Client: How does a small helical binder grip a site where exposed tryptophans, leucine and proline lie among arginines and lysines? The greasy groups need covering, while the charges need water or partners. My target is a DUF488 domain-containing protein from the Terrabacteria group.

Target sequence: MSILDVQTKRVYEPPGPEDGKRILVDRLWPRGPAKEKAHLDAWMREAAPSPQLCTWFSHKPERFQEFRISYLKELAENPIKHEHVEQLYREATKGRVTLLYAAKHPTCNHAVVLEEAIRNLRP

Starting 68-residue minibinder: SFLGAFARIIRDEGPHLSAESYEYFIIRARLLARAGDPEAQEEFLREVREQIAIQRDWDERQARRRAQ

This is the structural model for those sequences.
């Protein structure tokens, strides 16, 4: 049985070999120094929350639970986003996948919700 | 005007911007126009140009990789 190896990491933290496959899951490329140092294996901008959901959430922790529910629904129901969840799951069974994100909050961000969707995808 | 400047950037520089990236920028441009903060508006226009260039460069690199 395959081991599922997925984690999140802020894109501004130094890259290292322990990261495995480094996949940016933001819609927009991060501004500032991370641009030159990202060392990305892939950029899955179509997996990011819809523009309207992202704008409404605005990284407000008090909105996170409603955001999480809405984004999980997008990941399940939007065919393009769901296909990306399935692809990330398959990659995470082959080796470590690190979901990179720019948001400042380490737990109230979309990458954590995307990780949850991946971990809950069966089979 | 701010919205005029934004529209010109999109028309002149944004042919490869994805539809969802465009939608995201439209939403933000309208919010910034209502807020009326010139410094935030100017920073936003710089961000839009930077993203258009980055997305175009990324797409060109991926196309070259697929062609090899």
């Amino acid at each position: 049985m395959s081991i599922l190896d997925v984690q999140t990491k802020r894109v501004y933290e130094p890259p290292g070999p322990e990261d495995g496959k480094r996949i940016l899951v933001d819609r927009l490329w991060p501004r500032g120094p991370a641009k030159e140092k990202a060392h990305l294996d892939a950029w899955m901008r179509e997996a990011a929350p819809s523009p309207q959901l992202c704008t409404w959430f605005s990284h407000k922790p008090e909105r996170f639970q409603e955001f999480r529910i809405s984004y999980l629904k997008e990941l399940a129901e939007n065919p393009i986003k769901h296909e990306h969840v399935e692809q990330l799951y398959r990659e995470a069974t082959k080796g470590r996948v690190t979901l990179l994100y720019a948001a400042k909050h380490p737990t109230c961000n979309h990458a954590v919700v995307l990780e949850e969707a991946i971990r809950n995808l069966r089979p | 005007s701010f919205l005029g400047a934004f529209a010109r950037i999109i028309r002149d520089e944004g042919p490869h911007l994805s539809a969802e990236s465009y939608e995201y920028f439209i939403i933000r441009a309208r919010l910034l126009a209502r807020a009326g903060d010139p410094e935030a508006q100017e920073e936003f226009l710089r961000e839009v140009r930077e993203q258009i260039a980055i997305q175009r460069d990324w797409d060109e690199r991926q196309a070259r990789r697929r062609a090899q």

Consultant: The binder's second helix lies across target R27, L28 and P51, while its third meets target W29, W43 and nearby basic residues. Every structure and effect on binding here comes from computation rather than experiment. Mutations always refer to the binder, and each step is compared with the working design, the best so far.

Client: Are E20Y, F25I and I54Y together harmful or helpful to the complex?

Consultant: Very harmful, by prediction. In the second helix, E20 forms salt bridges with target R27 and K81, and F25 rests on target L28. In the third, I54 meets target W29, K35 and W43. The variant cannot be placed reliably, so its contacts are unknown, and no single mutation can be blamed.

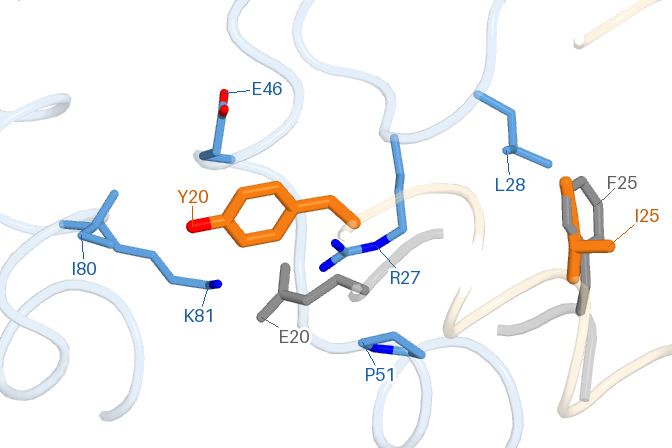
E20Y and F25I near target R27, L28 and K81, with old side chains gray, new ones orange and target residues blue. The close-ups each come from a single predicted structure, whose polar contacts are dashed; the discussion ignores those that don't recur across predictions.

Client: Is the version with E20L, S21K and W58F a better binder?

Consultant: No, it is predicted to be far poorer, with no dependable bound arrangement. Leucine removes E20's charge, lysine adds a positive charge where S21 grazes target R27 and L28, and phenylalanine shrinks the third-helix ring covering target W29, A42 and W43. Any of these might contribute.

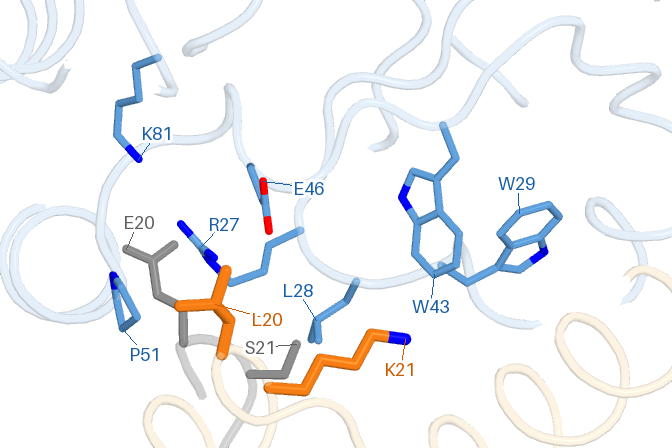
E20L and S21K beside target R27, L28, P51 and K81.

Client: Should I54S, W58M and D59E go into affinity maturation?

Consultant: No, they seem to undermine modelled binding severely. Binder I54 and W58 cover target W29 and W43, while D59 pairs with target R45. Losing nonpolar bulk along the third helix is a plausible cause, but the variant's placement is too uncertain to tell.

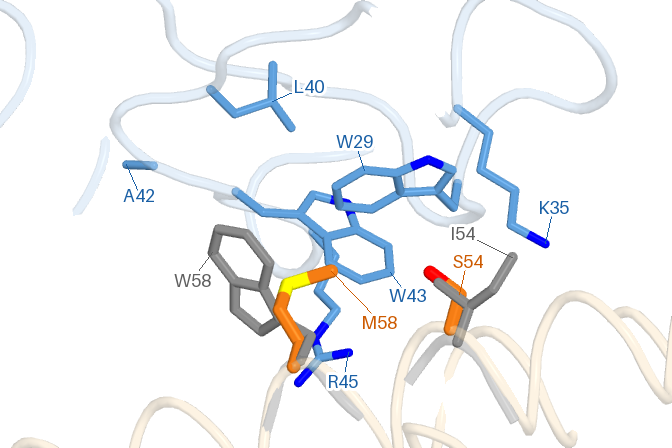
I54S and W58M laid onto the working design's pose, near target W29, K35 and W43.

Client: Any binding benefit from E20A alone?

Consultant: None; it is a predicted liability. Alanine still touches target R27 but gives up the salt bridges to R27 and K81 and the contact with P51. Binder E47 also leaves target R31. The glutamate's attractions apparently outweigh any repulsion from nearby target E46.

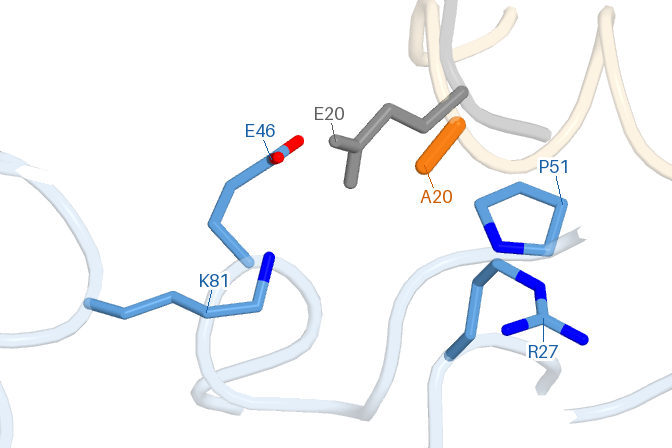
E20A among target R27, E46, P51 and K81.

Client: Does S21T harm or help the complex?

Consultant: It helps greatly in the prediction and joins the working design. Serine only skims target R27 and L28, whereas threonine sits against R27, and binder Q55 gains a hydrogen bond to that arginine's backbone. The added methyl group may improve the local fit while keeping a hydroxyl available.

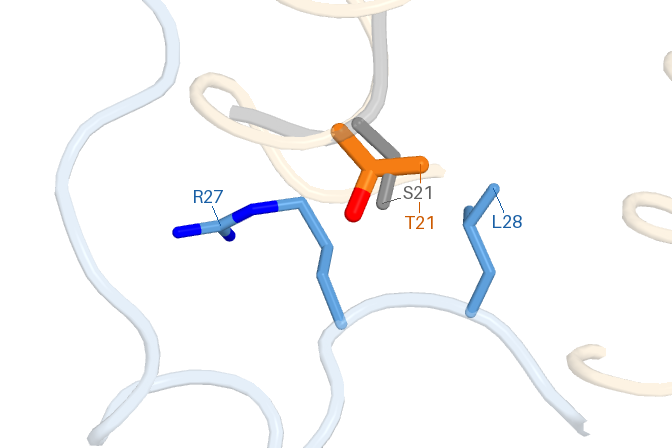
S21T next to target R27 and L28.

Client: Does W58F on its own make a better binder?

Consultant: No, a poorer one is predicted. Tryptophan spans target W29, L40, A42 and W43, but phenylalanine reaches only W43. The smaller ring probably leaves too much of this nonpolar patch uncovered.

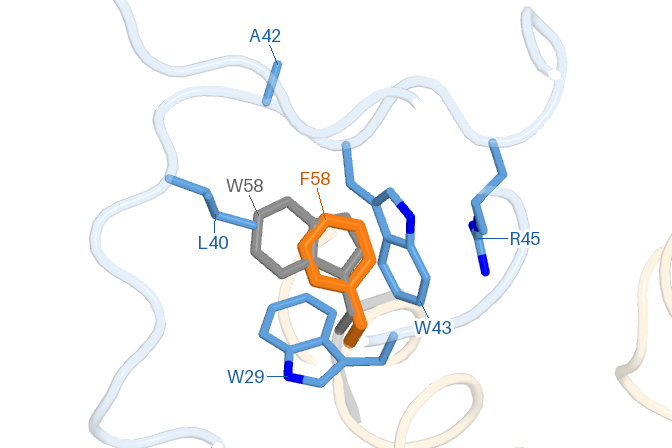
W58F facing target W29, L40, A42 and W43.

Client: Should I26T, L31Q and R61E go forward?

Consultant: Yes, they boost computed binding, and all are kept. In the second helix, position 26 has no lasting target contact either way, and position 31 loses a faint touch on target T55. In the third, E61 brushes target K35, where arginine had no stable partner. Binder Y24 also gains contact with target T55. Reversing the charge near a lysine may help, but the individual contributions remain unresolved.

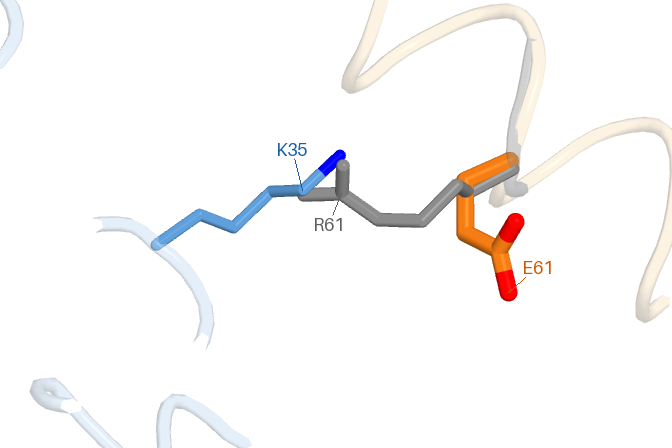
R61E near target K35.

Client: Is there any benefit from E23K?

Consultant: No predicted benefit and no harm, so E23 stays. This second-helix glutamate lies against target P51 and hydrogen bonds to Q52. Lysine touches both without that bond, and binder T21 loses its packing against target R27. The position seems to tolerate either charge.

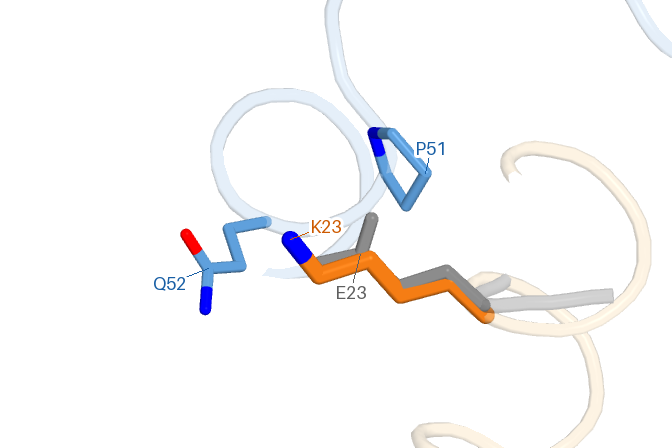
E23K beside target P51 and Q52.

Client: Is I27V harmful or helpful?

Consultant: Harmful, as modelled. From the second helix, isoleucine reaches target P51, Q52 and T55. Valine retains only T55, which binder Y24 no longer touches. Both side chains are branched and nonpolar, so the lost reach is the likely cause.

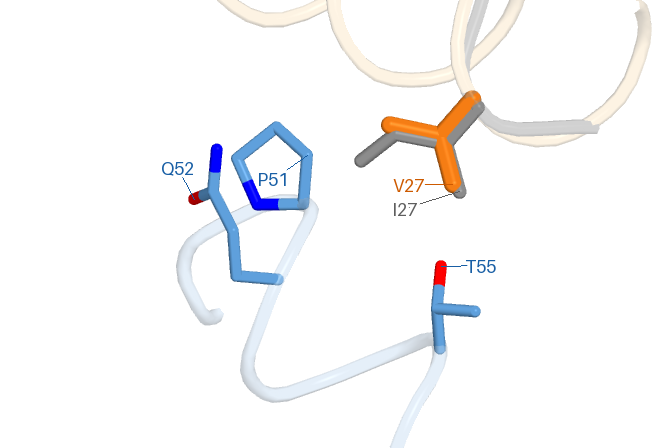
I27V opposite target P51, Q52 and T55.

Client: Does the W58I version bind better than the working design?

Consultant: No, it is expected to bind far more poorly. Isoleucine keeps target W29 and W43 but misses K35, L40 and A42. Binder I54 also loses target W43, and binder T21 and Q55 lose their contacts with target R27. A compact side chain seems a poor substitute for the broad indole ring.

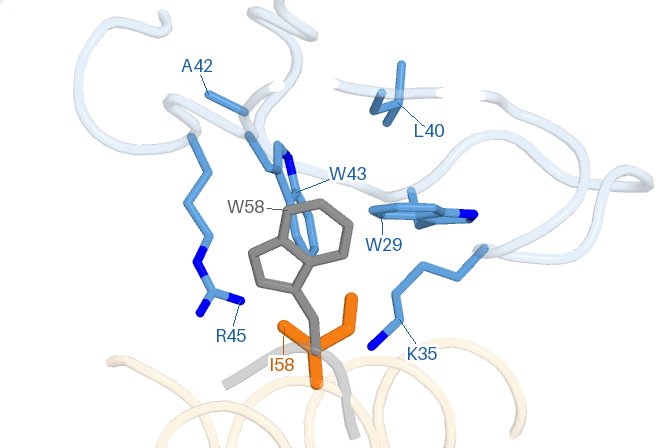
W58I among target W29, K35, L40, A42 and W43.

Client: Does I54W belong in affinity maturation?

Consultant: No, it weakens predicted binding. Isoleucine touches both target W29 and W43. Tryptophan keeps W29 but trades W43 for target R31 and K35. Those flexible, charged side chains may offer a poorer packing surface than the aromatic ring.

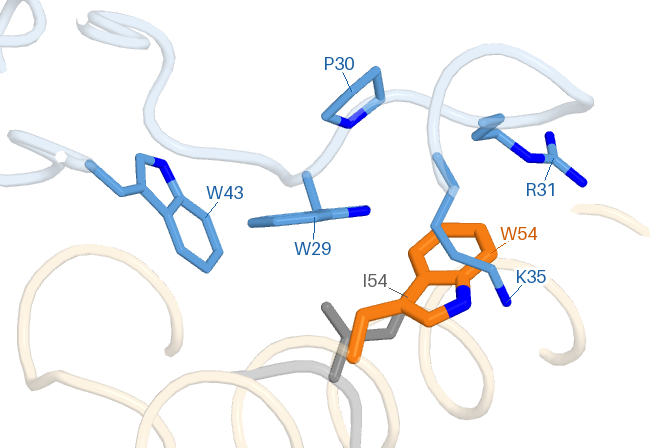
I54W near target W29, R31, K35 and W43.

Client: Any gain from Q51N?

Consultant: Neither gain nor loss is predicted, and Q51 remains. Either amide at this third-helix position nestles against target L28 and W29 and hydrogen bonds to the W29 backbone, which probably explains the tolerance. Binder T21 loses its packing on target R27 without evident cost.

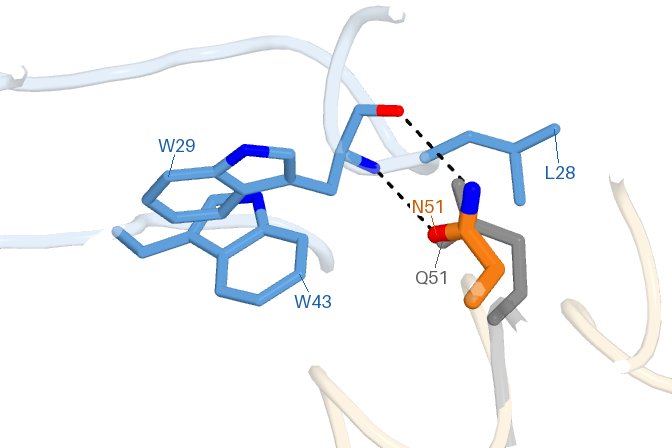
Q51N beside target L28, W29 and W43.

Client: Does going back with T21S harm or help?

Consultant: It harms modelled binding. Serine again only grazes target R27 and L28, binder Y24 loses contact with R27, and binder Q55 loses its bond to the R27 backbone. This supports the idea that threonine's methyl helps seat the surrounding interface.

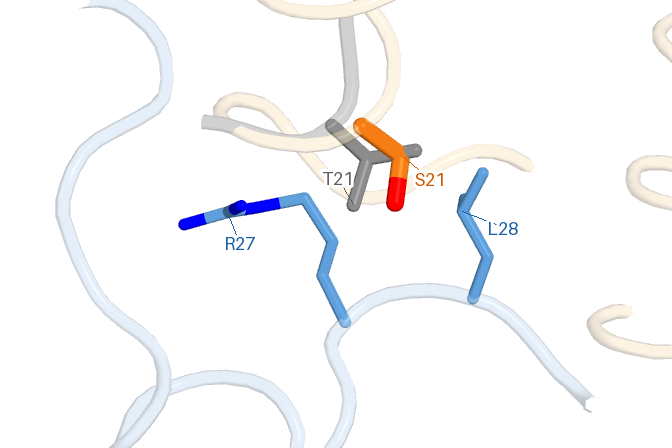
T21S next to target R27 and L28.

Client: Do F25V, E47Y and Q51I give a better binder?

Consultant: No, a much poorer one, by prediction. Valine still meets target L28. At third-helix position 47, tyrosine replaces the salt bridge to target R31 with packing and bonds to the target W29 backbone, while isoleucine at 51 keeps L28 but loses W29 altogether. Binder Q55 loses its hydrogen bonds to target R27 and R45. New packing, of binder Y24 on target C54 and binder Q55 on target R45, apparently cannot compensate, though no one mutation can be singled out.

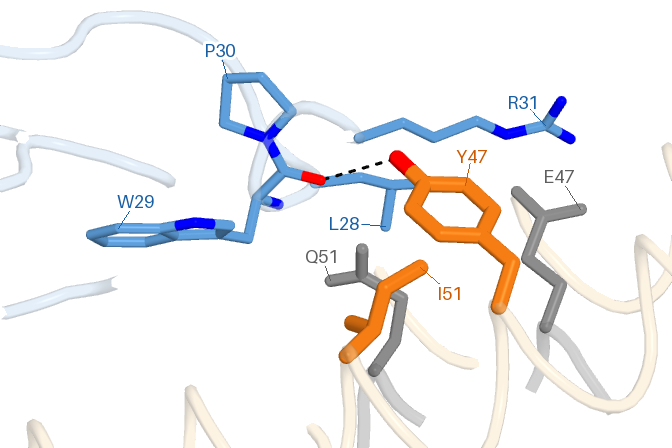
E47Y and Q51I along target L28, W29, P30 and R31.

Client: Should E61Q be included in maturation?

Consultant: It is optional, since computed binding seems unaffected; E61 stays. Glutamine gives up the faint contact with target K35, and binder T21 slips off target R27. A negative charge at 61 therefore looks unnecessary.

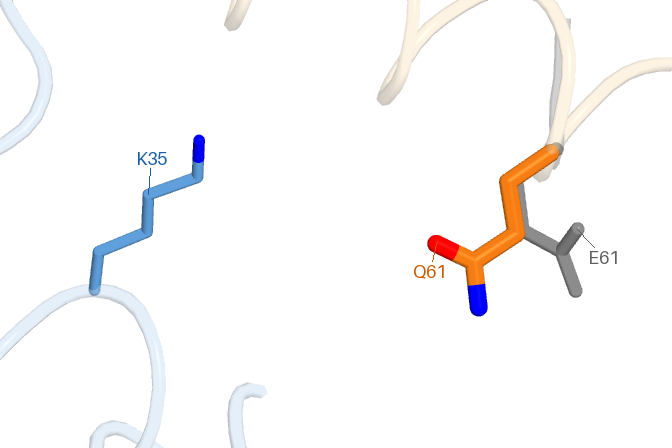
E61Q near target K35.

Client: Any binding benefit from W58M?

Consultant: None; it is a major predicted liability. Methionine reaches target W29, K35 and W43 but loses L40 and A42. Phenylalanine and isoleucine miss those same residues, suggesting that this patch needs tryptophan's full, flat surface.

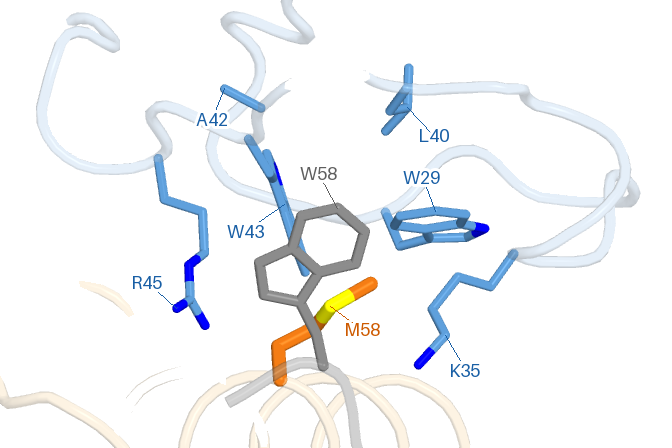
W58M facing target W29, K35, L40, A42 and W43.

Client: Is Q55T harmful or helpful to the complex?

Consultant: Neither; it is roughly neutral in the prediction and is not adopted. Threonine at this third-helix position keeps contact with target W43 but loses glutamine's hydrogen bonds to target R45 and the R27 backbone. Binder T21's packing on R27 goes too. Those bonds may bring little net gain, since polar groups must shed water to form them.

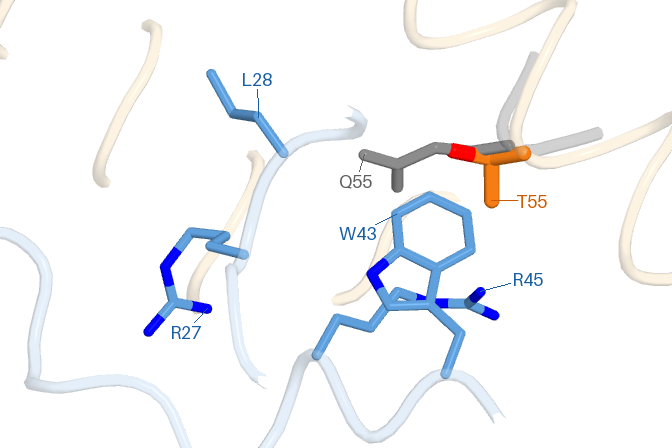
Q55T among target R27, L28, W43 and R45.

Client: Is the E20P, T21M and D59L version the better binder?

Consultant: No, it is predicted to be far poorer. Proline keeps target P51 but loses the salt bridges to R27 and K81. Leucine scarcely reaches target R45, aspartate's former partner. Methionine touches target L28 as well as R27. The lost charge pairs are a plausible cause, consistent with E20A, but the mutations' effects cannot be separated.

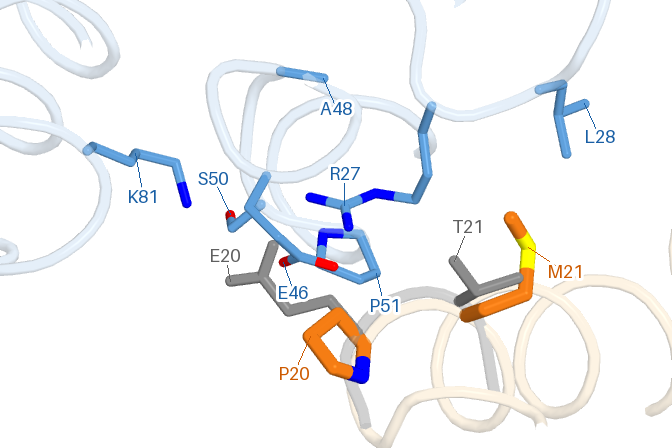
E20P and T21M near target R27, L28, P51 and K81.

Client: Should Q55I go into affinity maturation?

Consultant: Yes, it improves predicted binding and enters the working design. Isoleucine gives up glutamine's hydrogen bonds and lies against both target W43 and R45, while binder T21 switches from packing on target R27 to hydrogen bonding with it. Since the smaller, more polar threonine is neutral at 55, the added nonpolar surface probably matters.

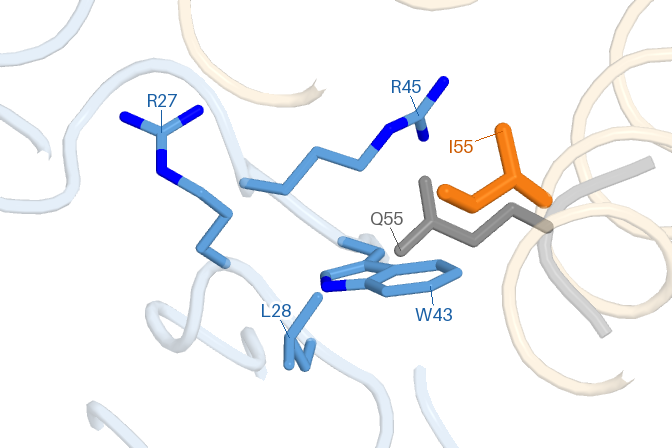
Q55I among target R27, L28, W43 and R45.

Client: Which design comes out best overall?

Consultant: The one carrying S21T, I26T, L31Q, Q55I and R61E. Its predicted binding is far better than the starting design's, and its interface is modelled with confidence.

Final sequence: SFLGAFARIIRDEGPHLSAETYEYFTIRARQLARAGDPEAQEEFLREVREQIAIIRDWDEEQARRRAQ

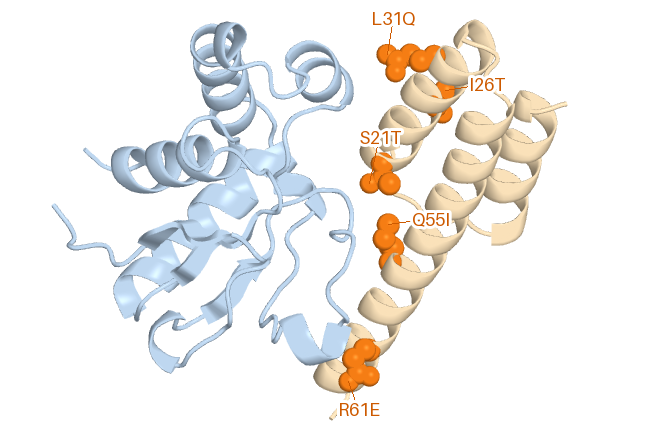
The whole final complex, with the target pale blue, the binder pale orange and side chains that differ from the start as orange spheres.

Client: What does this target want from a binder?

Consultant: The predictions favor fitted nonpolar cover around target W29 and W43, with tryptophan at binder position 58 and isoleucines at 54 and 55. On the second helix, they favor threonine at 21 beside target R27 and isoleucine at 27 across target P51, Q52 and T55. Binder Y24 and F25 cover target L28, though neither is varied alone.

Around that core, they favor glutamate at 20 for target R27 and K81, and accept either amide at 51 for the target W29 backbone. Binder E47 and D59 pair with target R31 and R45 and look worth keeping, although that evidence comes only from combined mutations. Binder positions 23 and 61 tolerate a change of charge.

The predictions argue against shrinking binder W58 or I27, putting tryptophan at 54, removing the methyl at 21, or stripping away the acid at 20.